# Minibinder Mutations Against a Putative Gamma-Glutamylcyclotransferase

The target is a putative gamma-glutamylcyclotransferase from Deinococcus, and the binder is a small three-helix protein.

Target sequence: MGDMRAIVLRSGREFCVSALCRPERRAGGLECGSMVPLLPVFVYGTLLPGERNAHIAAQGGEFTVRPATLRGFRLFDLRPESYPGIVPGAADDLIHGALLTYGPADWEQALALLDELEGVDEMPPVYTREQVRLTLEGGETLTAWVYVYALADRLRQTGAVLVPEGDWRGVADR

Starting binder: DKRERLRRRARALAEEVVAENPEGSEAELFNRAKGRFQPLDAIEQQLFPAHFFFALPEVLAEVARAQ

This is the structural model for those sequences.
């Protein structure tokens, strides 16, 4: 539980998320304050329940969990570091994971923590946060955020190992 | 400034491990550096590898030029 969690308010340098940008704000806030939409976050690696960074997801607030799959991406295990990254793949490629859905009151804090963990603001970025569409087994579609690996040169190095099953939980020595 | 501190610490470790074994593979150099790195929190733990590999090519080039 984390009402004392650093809501990353003072990191206000994240103009687009900091200070809970609202539509009624000044014009600059409206541009920067294109609020990052509250959407489920598709997680597929260390943020999954039971994985080593699950506690970081929990520090963002309460969330619901729904198993899910993402099409069109391939999963790599980045060695020697041993952490997962996905990149666009063939249409039939599949990533197994889960949707984490935060409540509105926690979203800004959760987003800031996840972005920090995934190095979105690093130079160069380690991951980028992207929107994807998922079609679920009942025909339901939804839009979710996902962190896509951004370090193309590192991915081409000999340490990147394709995970053909697309399931981080099956990776040995993770 | 947590990012700058992590960047500097990762580079310092890259310099140390390269100086000790300039012929080492990236994996050997990384594993040695990781064994010395004392992360302050999970964020540093997660981001250290990226910062190490950001620094490593520059460090190797500097060593090569000093030859």
């Amino acid at each position: 539980m984390g009402d004392m969690r650093a809501i990353v308010l003072r990191s206000g340098r994240e103009f687009c998320v900091s200070a809970l940008c609202r539509p009624e704000r000044r014009a600059g806030g409206l541009e920067c304050g294109s609020m990052v939409p509250l959407l489920p976050v598709f997680v597929y690696g260390t943020l999954l329940p039971g994985e080593r960074n699950a506690h970081i997801a929990a520090q963002g607030g309460e969330f619901t969990v729904r198993p899910a799959t993402l099409r069109g991406f391939r999963l790599f295990d980045l060695r020697p570091e041993s952490y997962p990254g996905i990149v666009p793949g063939a249409a039939d490629d599949l990533i197994h994971g889960a949707l984490l859905t935060y409540g509105p009151a926690d979203w800004e804090q959760a987003l800031a923590l996840l972005d920090e963990l995934e190095g979105v603001d690093e130079m160069p970025p380690v991951y980028t946060r992207e929107q994807v569409r998922l079609t679920l087994e009942g025909g339901e579609t939804l839009t979710a955020w996902v962190y896509v690996y951004a370090l193309a040169d590192r991915l081409r190095q000999t340490g990147a190992v394709l995970v053909p099953e697309g399931d981080w939980r099956g990776v040995a020595d993770r | 400034d947590k990012r700058e501190r992590l960047r500097r610490r990762a580079r310092a470790l890259a310099e140390e491990v390269v100086a000790e074994n300039p012929e080492g593979s990236e994996a050997e150099l990384f594993n040695r550096a990781k064994g010395r790195f004392q992360p302050l929190d999970a964020i540093e733990q997660q981001l250290f590898p990226a910062h190490f590999f950001f620094a490593l090519p520059e460090v190797l080039a500097e060593v090569a030029r000093a030859q």

Every verdict on binding below rests on a computed score for the modelled interface; the structures are predictions too, and nothing here has been measured.

## L47Q/F53V

Problem: Both mutations fall on the binder's helix 3. In the starting design, L47 lightly touches a run of target residues from E116 to E122, plus V126, while F53 packs against the target's P80, E81 and R154. Is the L47Q/F53V variant predicted to bind worse than the starting design?

Solution: Yes, far worse by prediction, and the starting design stays the current lead. The model finds no reliable placement for the variant. Both mutations remove greasy surface, which may be the cause, but the pair can't be separated.

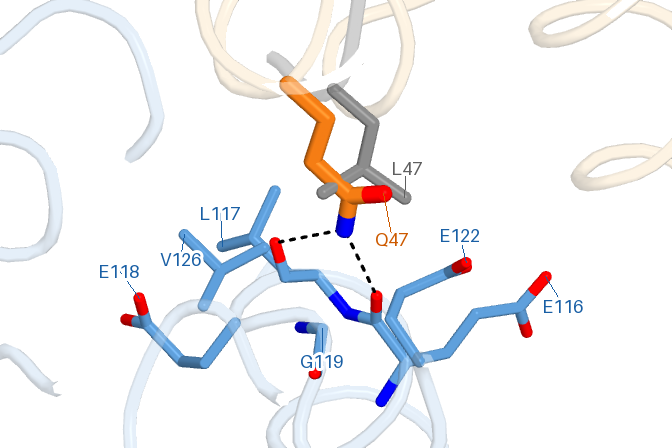
Close-up of L47Q, with the old side chain in gray, the new one in orange and the target's E116, L117, E118, G119, E122 and V126 in blue. These views use one predicted model apiece and draw its polar contacts as dashes; the description keeps to bonds found in a majority of the models.

## K34T/F53I

Problem: K34, on the binder's helix 2, only grazes the target's E81. F53, on helix 3, packs on P80, E81 and R154. Would K34T/F53I strengthen the predicted grip on the target?

Solution: No, the grip is predicted to weaken greatly, so the current lead is unchanged. Again the model can't settle on a dependable pose. Isoleucine is still greasy but lacks phenylalanine's flat ring, which may matter beside P80; K34T could share the blame.

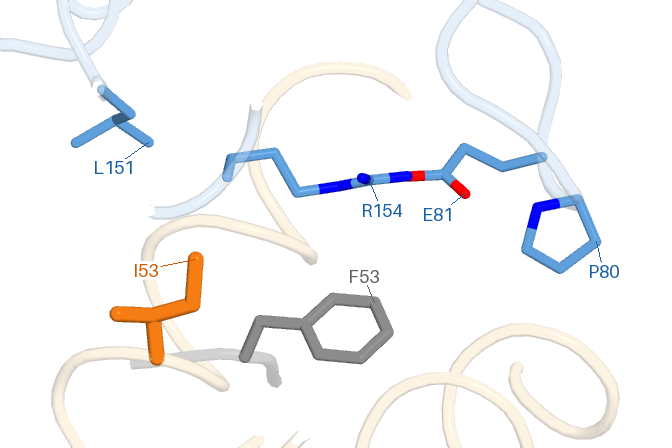
Close-up of F53I near the target's P80, E81, L151 and R154.

## H51N

Problem: H51, on the binder's helix 3, hydrogen-bonds to the target's E122. Asparagine is also polar, but smaller. For H51N alone, which way does predicted binding move?

Solution: Sharply downward, and the current lead stands. No contacts can be read with confidence for N51. As this is a single mutation, the predicted loss belongs to it; the shorter side chain may not reach E122 as well.

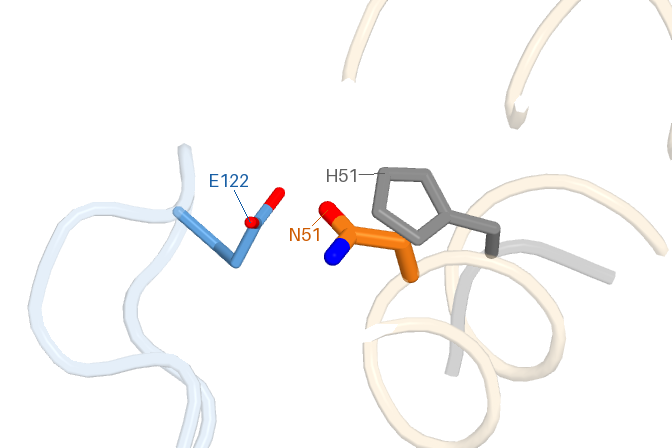
Close-up of H51N, laid onto the earlier design's pose, beside the target's E122.

## A27S/F54E

Problem: A27, on the binder's helix 2, packs on the target's P80. F54, near the end of helix 3, packs on P124 and L151. Give a call on A27S/F54E: keep, cut or indifferent?

Solution: Cut; binding is predicted to worsen, and the current lead remains. The variant has no well-defined pose. F54E swaps a greasy ring for a negative charge near a target surface that already carries acidic E122, a plausible problem, though A27S may contribute.

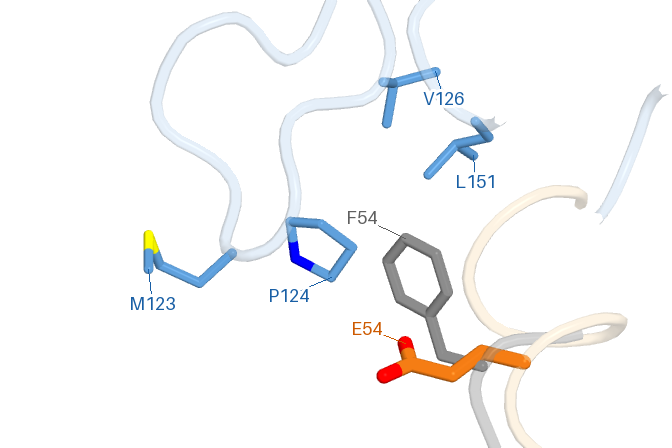
Close-up of F54E near the target's M123, P124, V126 and L151.

## R5E/A50Y

Problem: R5, on the binder's helix 1, has no steady contact with the target. A50, on helix 3, just brushes the target's V126. Is the R5E/A50Y variant predicted to bind worse than the current lead?

Solution: No, it's predicted to be far better, and it becomes the new lead. Y50 packs on the target's E122, V126 and L151 and hydrogen-bonds to the backbone of M123 and P124. E5 still touches nothing steadily. Elsewhere, the binder's R7 gains a salt bridge with E122, while Q46 bonds to R52 and packs on Y83. The large, partly polar tyrosine looks like the likelier source of the gain, but the two mutations arrive together.

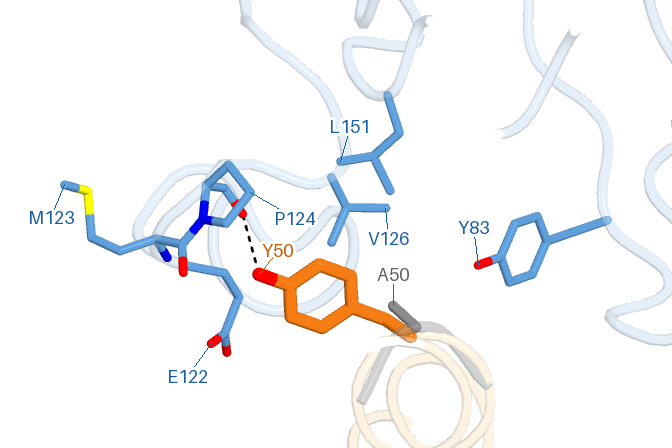
Close-up of A50Y among the target's Y83, E122, M123, P124, V126 and L151.

## A42N/Y50T

Problem: Both positions are on the binder's helix 3. A42 packs on the target's I56; Y50 holds E122, V126 and L151 and bonds to the backbone of M123 and P124. Would A42N/Y50T strengthen the modelled grip?

Solution: No, it's predicted to weaken it severely, and the current lead is kept. N42 still packs on I56. T50 keeps V126 and gains a hydrogen bond to Y83, but gives up Y50's other contacts. Threonine's smaller size probably explains that retreat, though A42N may add to the damage.

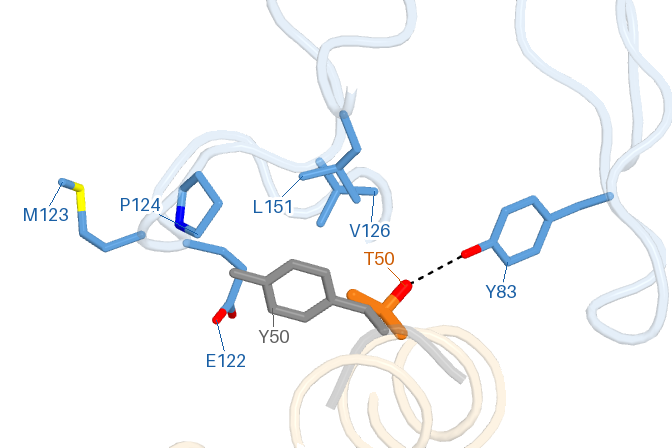
Close-up of Y50T among the target's Y83, E122, M123, P124, V126 and L151.

## F54K

Problem: With Y50 in place, the binder's F54 only skims the target's M123 and P124. Lysine would replace the ring with a long, positively charged chain. For F54K, which way does predicted binding go?

Solution: Upward; binding is predicted to improve, and this single mutation gives the new lead. K54 hydrogen-bonds to the backbone of the target's M123, while the binder's Q46 loses its bond to R52. Having a polar group that can bond where the ring barely made contact is a likely reason.

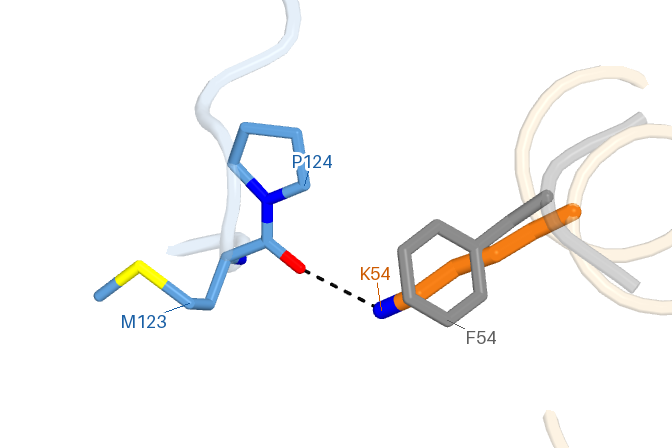
Close-up of F54K near the target's M123 and P124.

## L6F/K54Q

Problem: L6, on the binder's helix 1, has no steady contact with the target. K54, on helix 3, bonds to the backbone of M123. Glutamine is polar but uncharged. Give a call on L6F/K54Q: keep, cut or indifferent?

Solution: Cut; binding is predicted to fall a long way, and the current lead holds. The model offers no pose worth trusting. The contacts don't show which mutation is responsible.

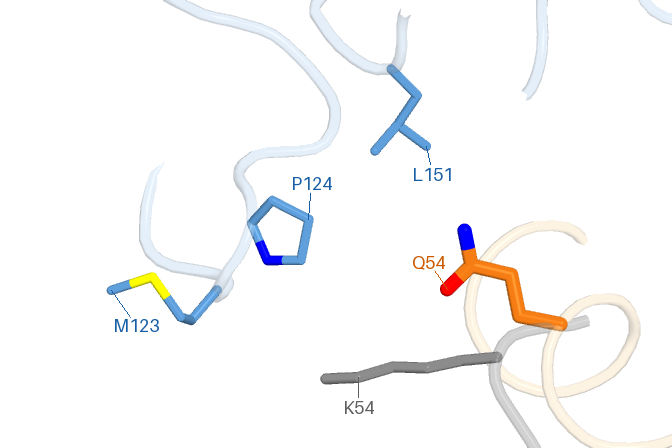
Close-up of K54Q near the target's M123, P124 and L151.

## E23D/K54Q

Problem: K54Q returns, now with E23D, a change that keeps the negative charge in a binder loop with no steady target contact. K54 again starts with its bond to the backbone of M123. Is this variant predicted to bind worse than the current lead?

Solution: No, the two are predicted to be comparable, and the lead is unchanged. Q54 merely grazes the target's P124, while the binder's Q46 regains a hydrogen bond to R52, perhaps offsetting the loss. Glutamine at 54 seems tolerable here, which shifts suspicion for the previous candidate towards L6F without proving it.

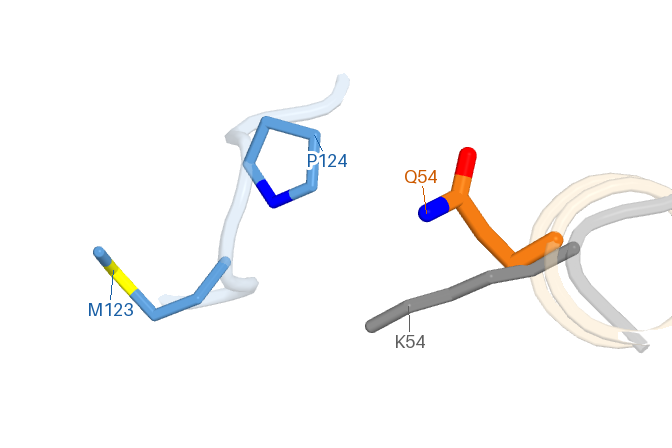
Close-up of K54Q, from the pair with E23D, near the target's M123 and P124.

## K2S/I43K

Problem: K2, on the binder's helix 1, has no steady contact in the current lead. I43, on helix 3, packs on the target's E116 and L117. Would K2S/I43K strengthen the predicted hold?

Solution: No, the hold is predicted to weaken, and the lead remains. K43 forms a salt bridge with E116 but no longer packs on L117; the binder's L47 gains packing on G119. The new charge pair may not repay the lost greasy contact, though K2S is also present.

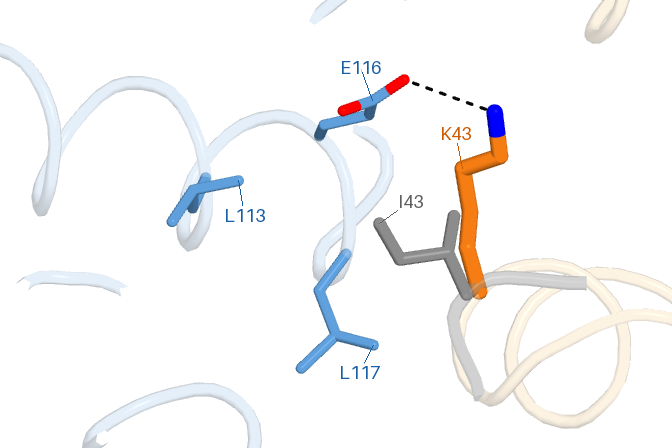
Close-up of I43K near the target's L113, E116 and L117.

## N21D/Y50A

Problem: N21 sits in a binder loop without steady target contact. Y50, on helix 3, packs on the target's E122, V126 and L151 and bonds to the backbone of M123 and P124. For N21D/Y50A, which direction does predicted binding take?

Solution: Downward; binding is predicted to deteriorate, and the current lead survives. A50 packs only on V126, and K54 loses its bond to M123. The binder's E26 gains a salt bridge with R154, without rescuing the prediction. Losing tyrosine's bulk is the likelier cause, since D21 touches nothing steadily.

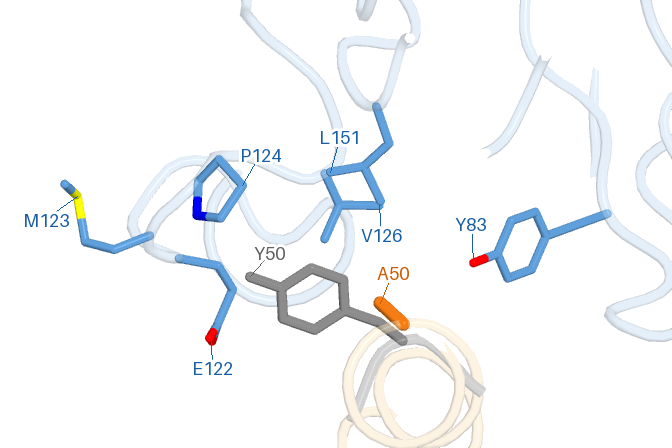
Close-up of Y50A among the target's Y83, E122, M123, P124, V126 and L151.

## R3K/E23D

Problem: R3, on the binder's helix 1, packs on the target's E122 and forms a salt bridge with it. Lysine keeps the positive charge. E23D alters a loop residue that has no steady contact. Give a call on R3K/E23D: keep, cut or indifferent?

Solution: Indifferent; predicted binding is about flat, so the lead isn't replaced. K3 only lightly touches D121 and E122, without a steady salt bridge. Keeping a positive charge near those acids may be enough.

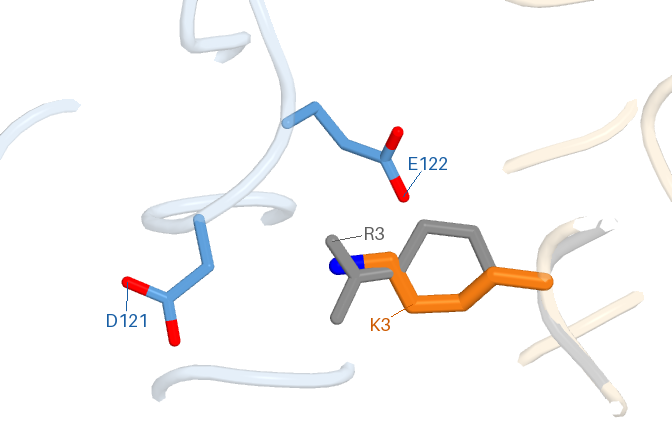
Close-up of R3K near the target's D121 and E122.

## Q46R/L47F

Problem: These neighbours are on the binder's helix 3. Q46 hydrogen-bonds to the target's N53 and packs on Y83 and L117; L47 makes light contacts from E116 to V126. Is Q46R/L47F predicted to bind worse than the current lead?

Solution: Yes, far worse, and the lead stays. No pose can be assigned with confidence. Both replacements are bulkier, so crowding is possible, but neither mutation is isolated.

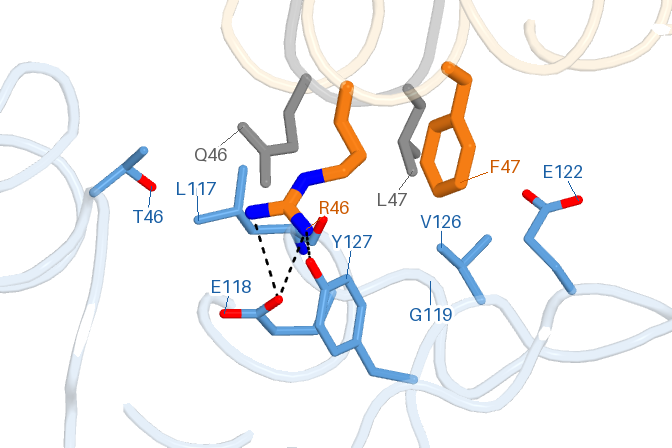
Close-up of Q46R and L47F near the target's T46, L117, E118, G119, E122, V126 and Y127.

## L47M/F53W

Problem: On the binder's helix 3, L47 lightly touches the target between E116 and V126, and F53 packs on P80. Both replacements remain largely greasy. Would L47M/F53W strengthen the modelled grip?

Solution: No, it's predicted to weaken it greatly, leaving the lead in place. Yet M47 packs on G119, E122 and V126, and W53 keeps P80 while adding a hydrogen bond to E81. The binder's R3 stops packing on E122, but the contacts don't account for so large a predicted drop.

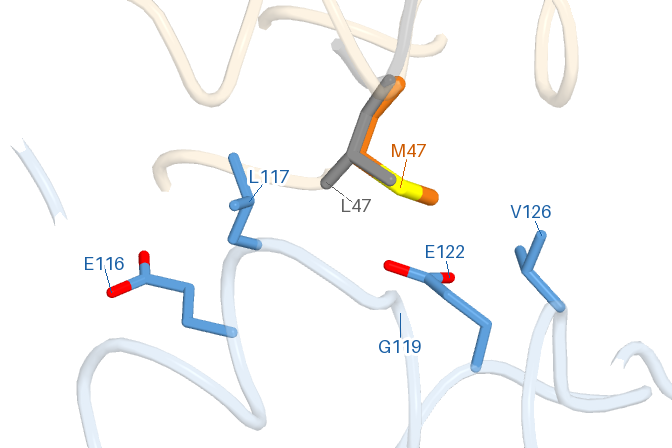
Close-up of L47M near the target's E116, L117, G119, E122 and V126.

## Q38R

Problem: Q38 lies in a binder loop with no steady contact with the target. Arginine adds length and positive charge. For Q38R, what is the direction of any predicted change?

Solution: No real change; predicted binding is about the same, and the current lead carries on. R38 also finds no steady partner, which fits the flat result.

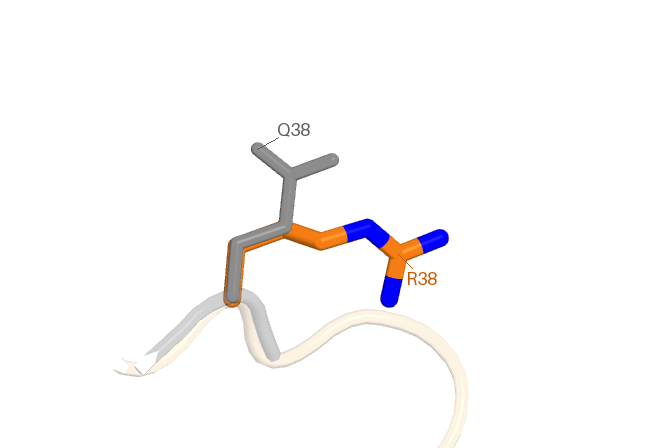
Close-up of Q38R, with no target residue close enough to be drawn.

## Y50K

Problem: Y50, on the binder's helix 3, packs on the target's E122, V126 and L151 and bonds to the backbone of M123 and P124. Here it changes alone, to lysine. Give a call on Y50K: keep, cut or indifferent?

Solution: Cut; binding is predicted to worsen drastically, and the lead is retained. K50 forms a salt bridge with E118, bonds to the backbone of L117 and packs on Y83, V126 and Y127. But the whole pose shifts: the binder's A42 leaves I56 and I43 leaves L117. Charge pairing doesn't appear to replace the aromatic ring.

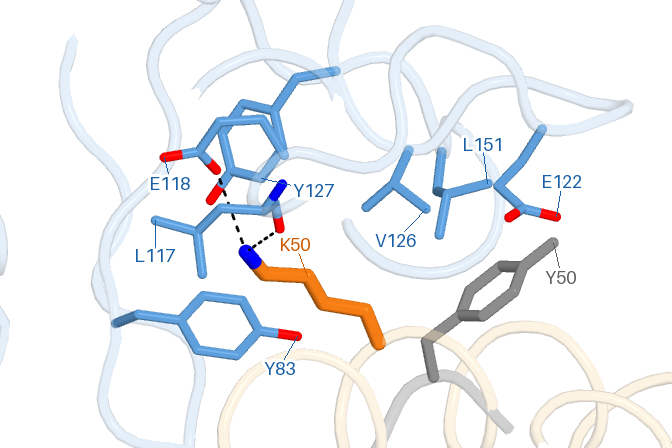
Close-up of Y50K among the target's Y83, L117, E118, E122, V126, Y127 and L151.

## F30E/F53Y

Problem: F30, on the binder's helix 2, and F53, on helix 3, both pack on the target's P80. F30E brings in a negative charge; F53Y keeps the ring and adds a hydroxyl. Is this variant predicted to bind worse than the current lead?

Solution: Yes, far worse, so the lead is not displaced. E30 merely brushes T158, while Y53 still packs on P80 and adds E81. Losing F30's greasy contact with P80 is a likely factor, but F53Y can't be cleared.

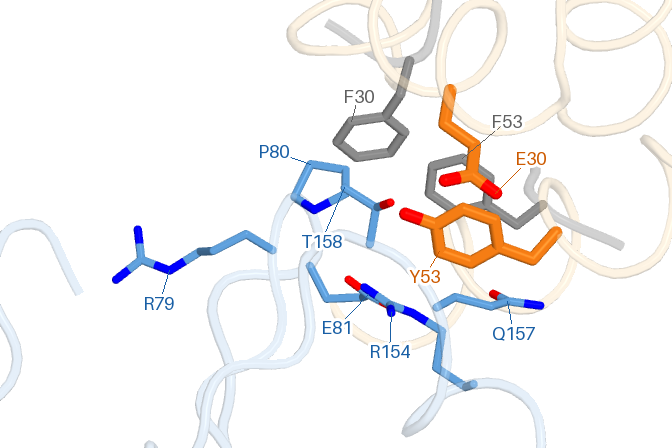
Close-up of F53Y and F30E near the target's R79, P80, E81, R154, Q157 and T158.

## The Final Design

The overall best is the F54K candidate, which carries R5E, A50Y and F54K and is predicted to bind far better than the start.

Final binder: DKREELRRRARALAEEVVAENPEGSEAELFNRAKGRFQPLDAIEQQLFPYHFFKALPEVLAEVARAQ

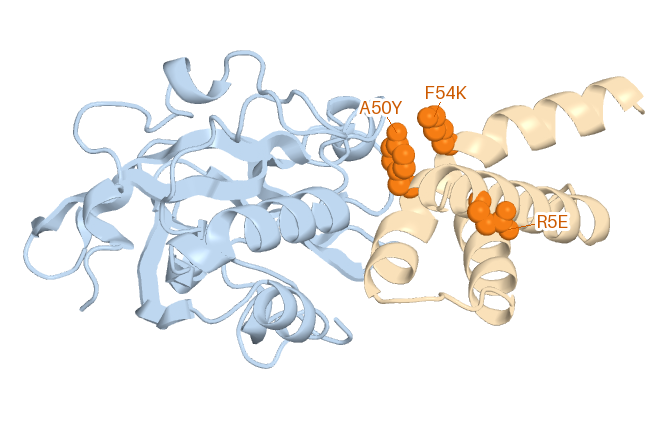
The whole final complex, with the target in pale blue, the binder in pale orange and the side chains that differ from the start as orange spheres.

## What This Target Wants From a Binder

The predictions favor a large aromatic residue with a polar group at binder position 50, facing the target's E122 to V126 stretch and L151. Tyrosine fits; threonine, alanine and lysine all fare worse, lysine even when tested alone.

At position 54, lysine is favored over phenylalanine. Glutamine appears tolerable, while glutamate looks risky, though it was tried only alongside A27S. Position 51 favors histidine, facing E122, over asparagine.

Greasy side chains seem to suit positions 30 and 53, against P80, and 43, against L117. Keep F53 and L47: every replacement tried is predicted to be far worse, but always in a pair, so the blame stays shared. Q46 is also best left alone, on similarly shared evidence.

Position 3 seems to need only a positive charge near D121 and E122. Avoid trading greasy contacts for charge, even when a new salt bridge looks attractive, and expect little from loop changes that never reach the target.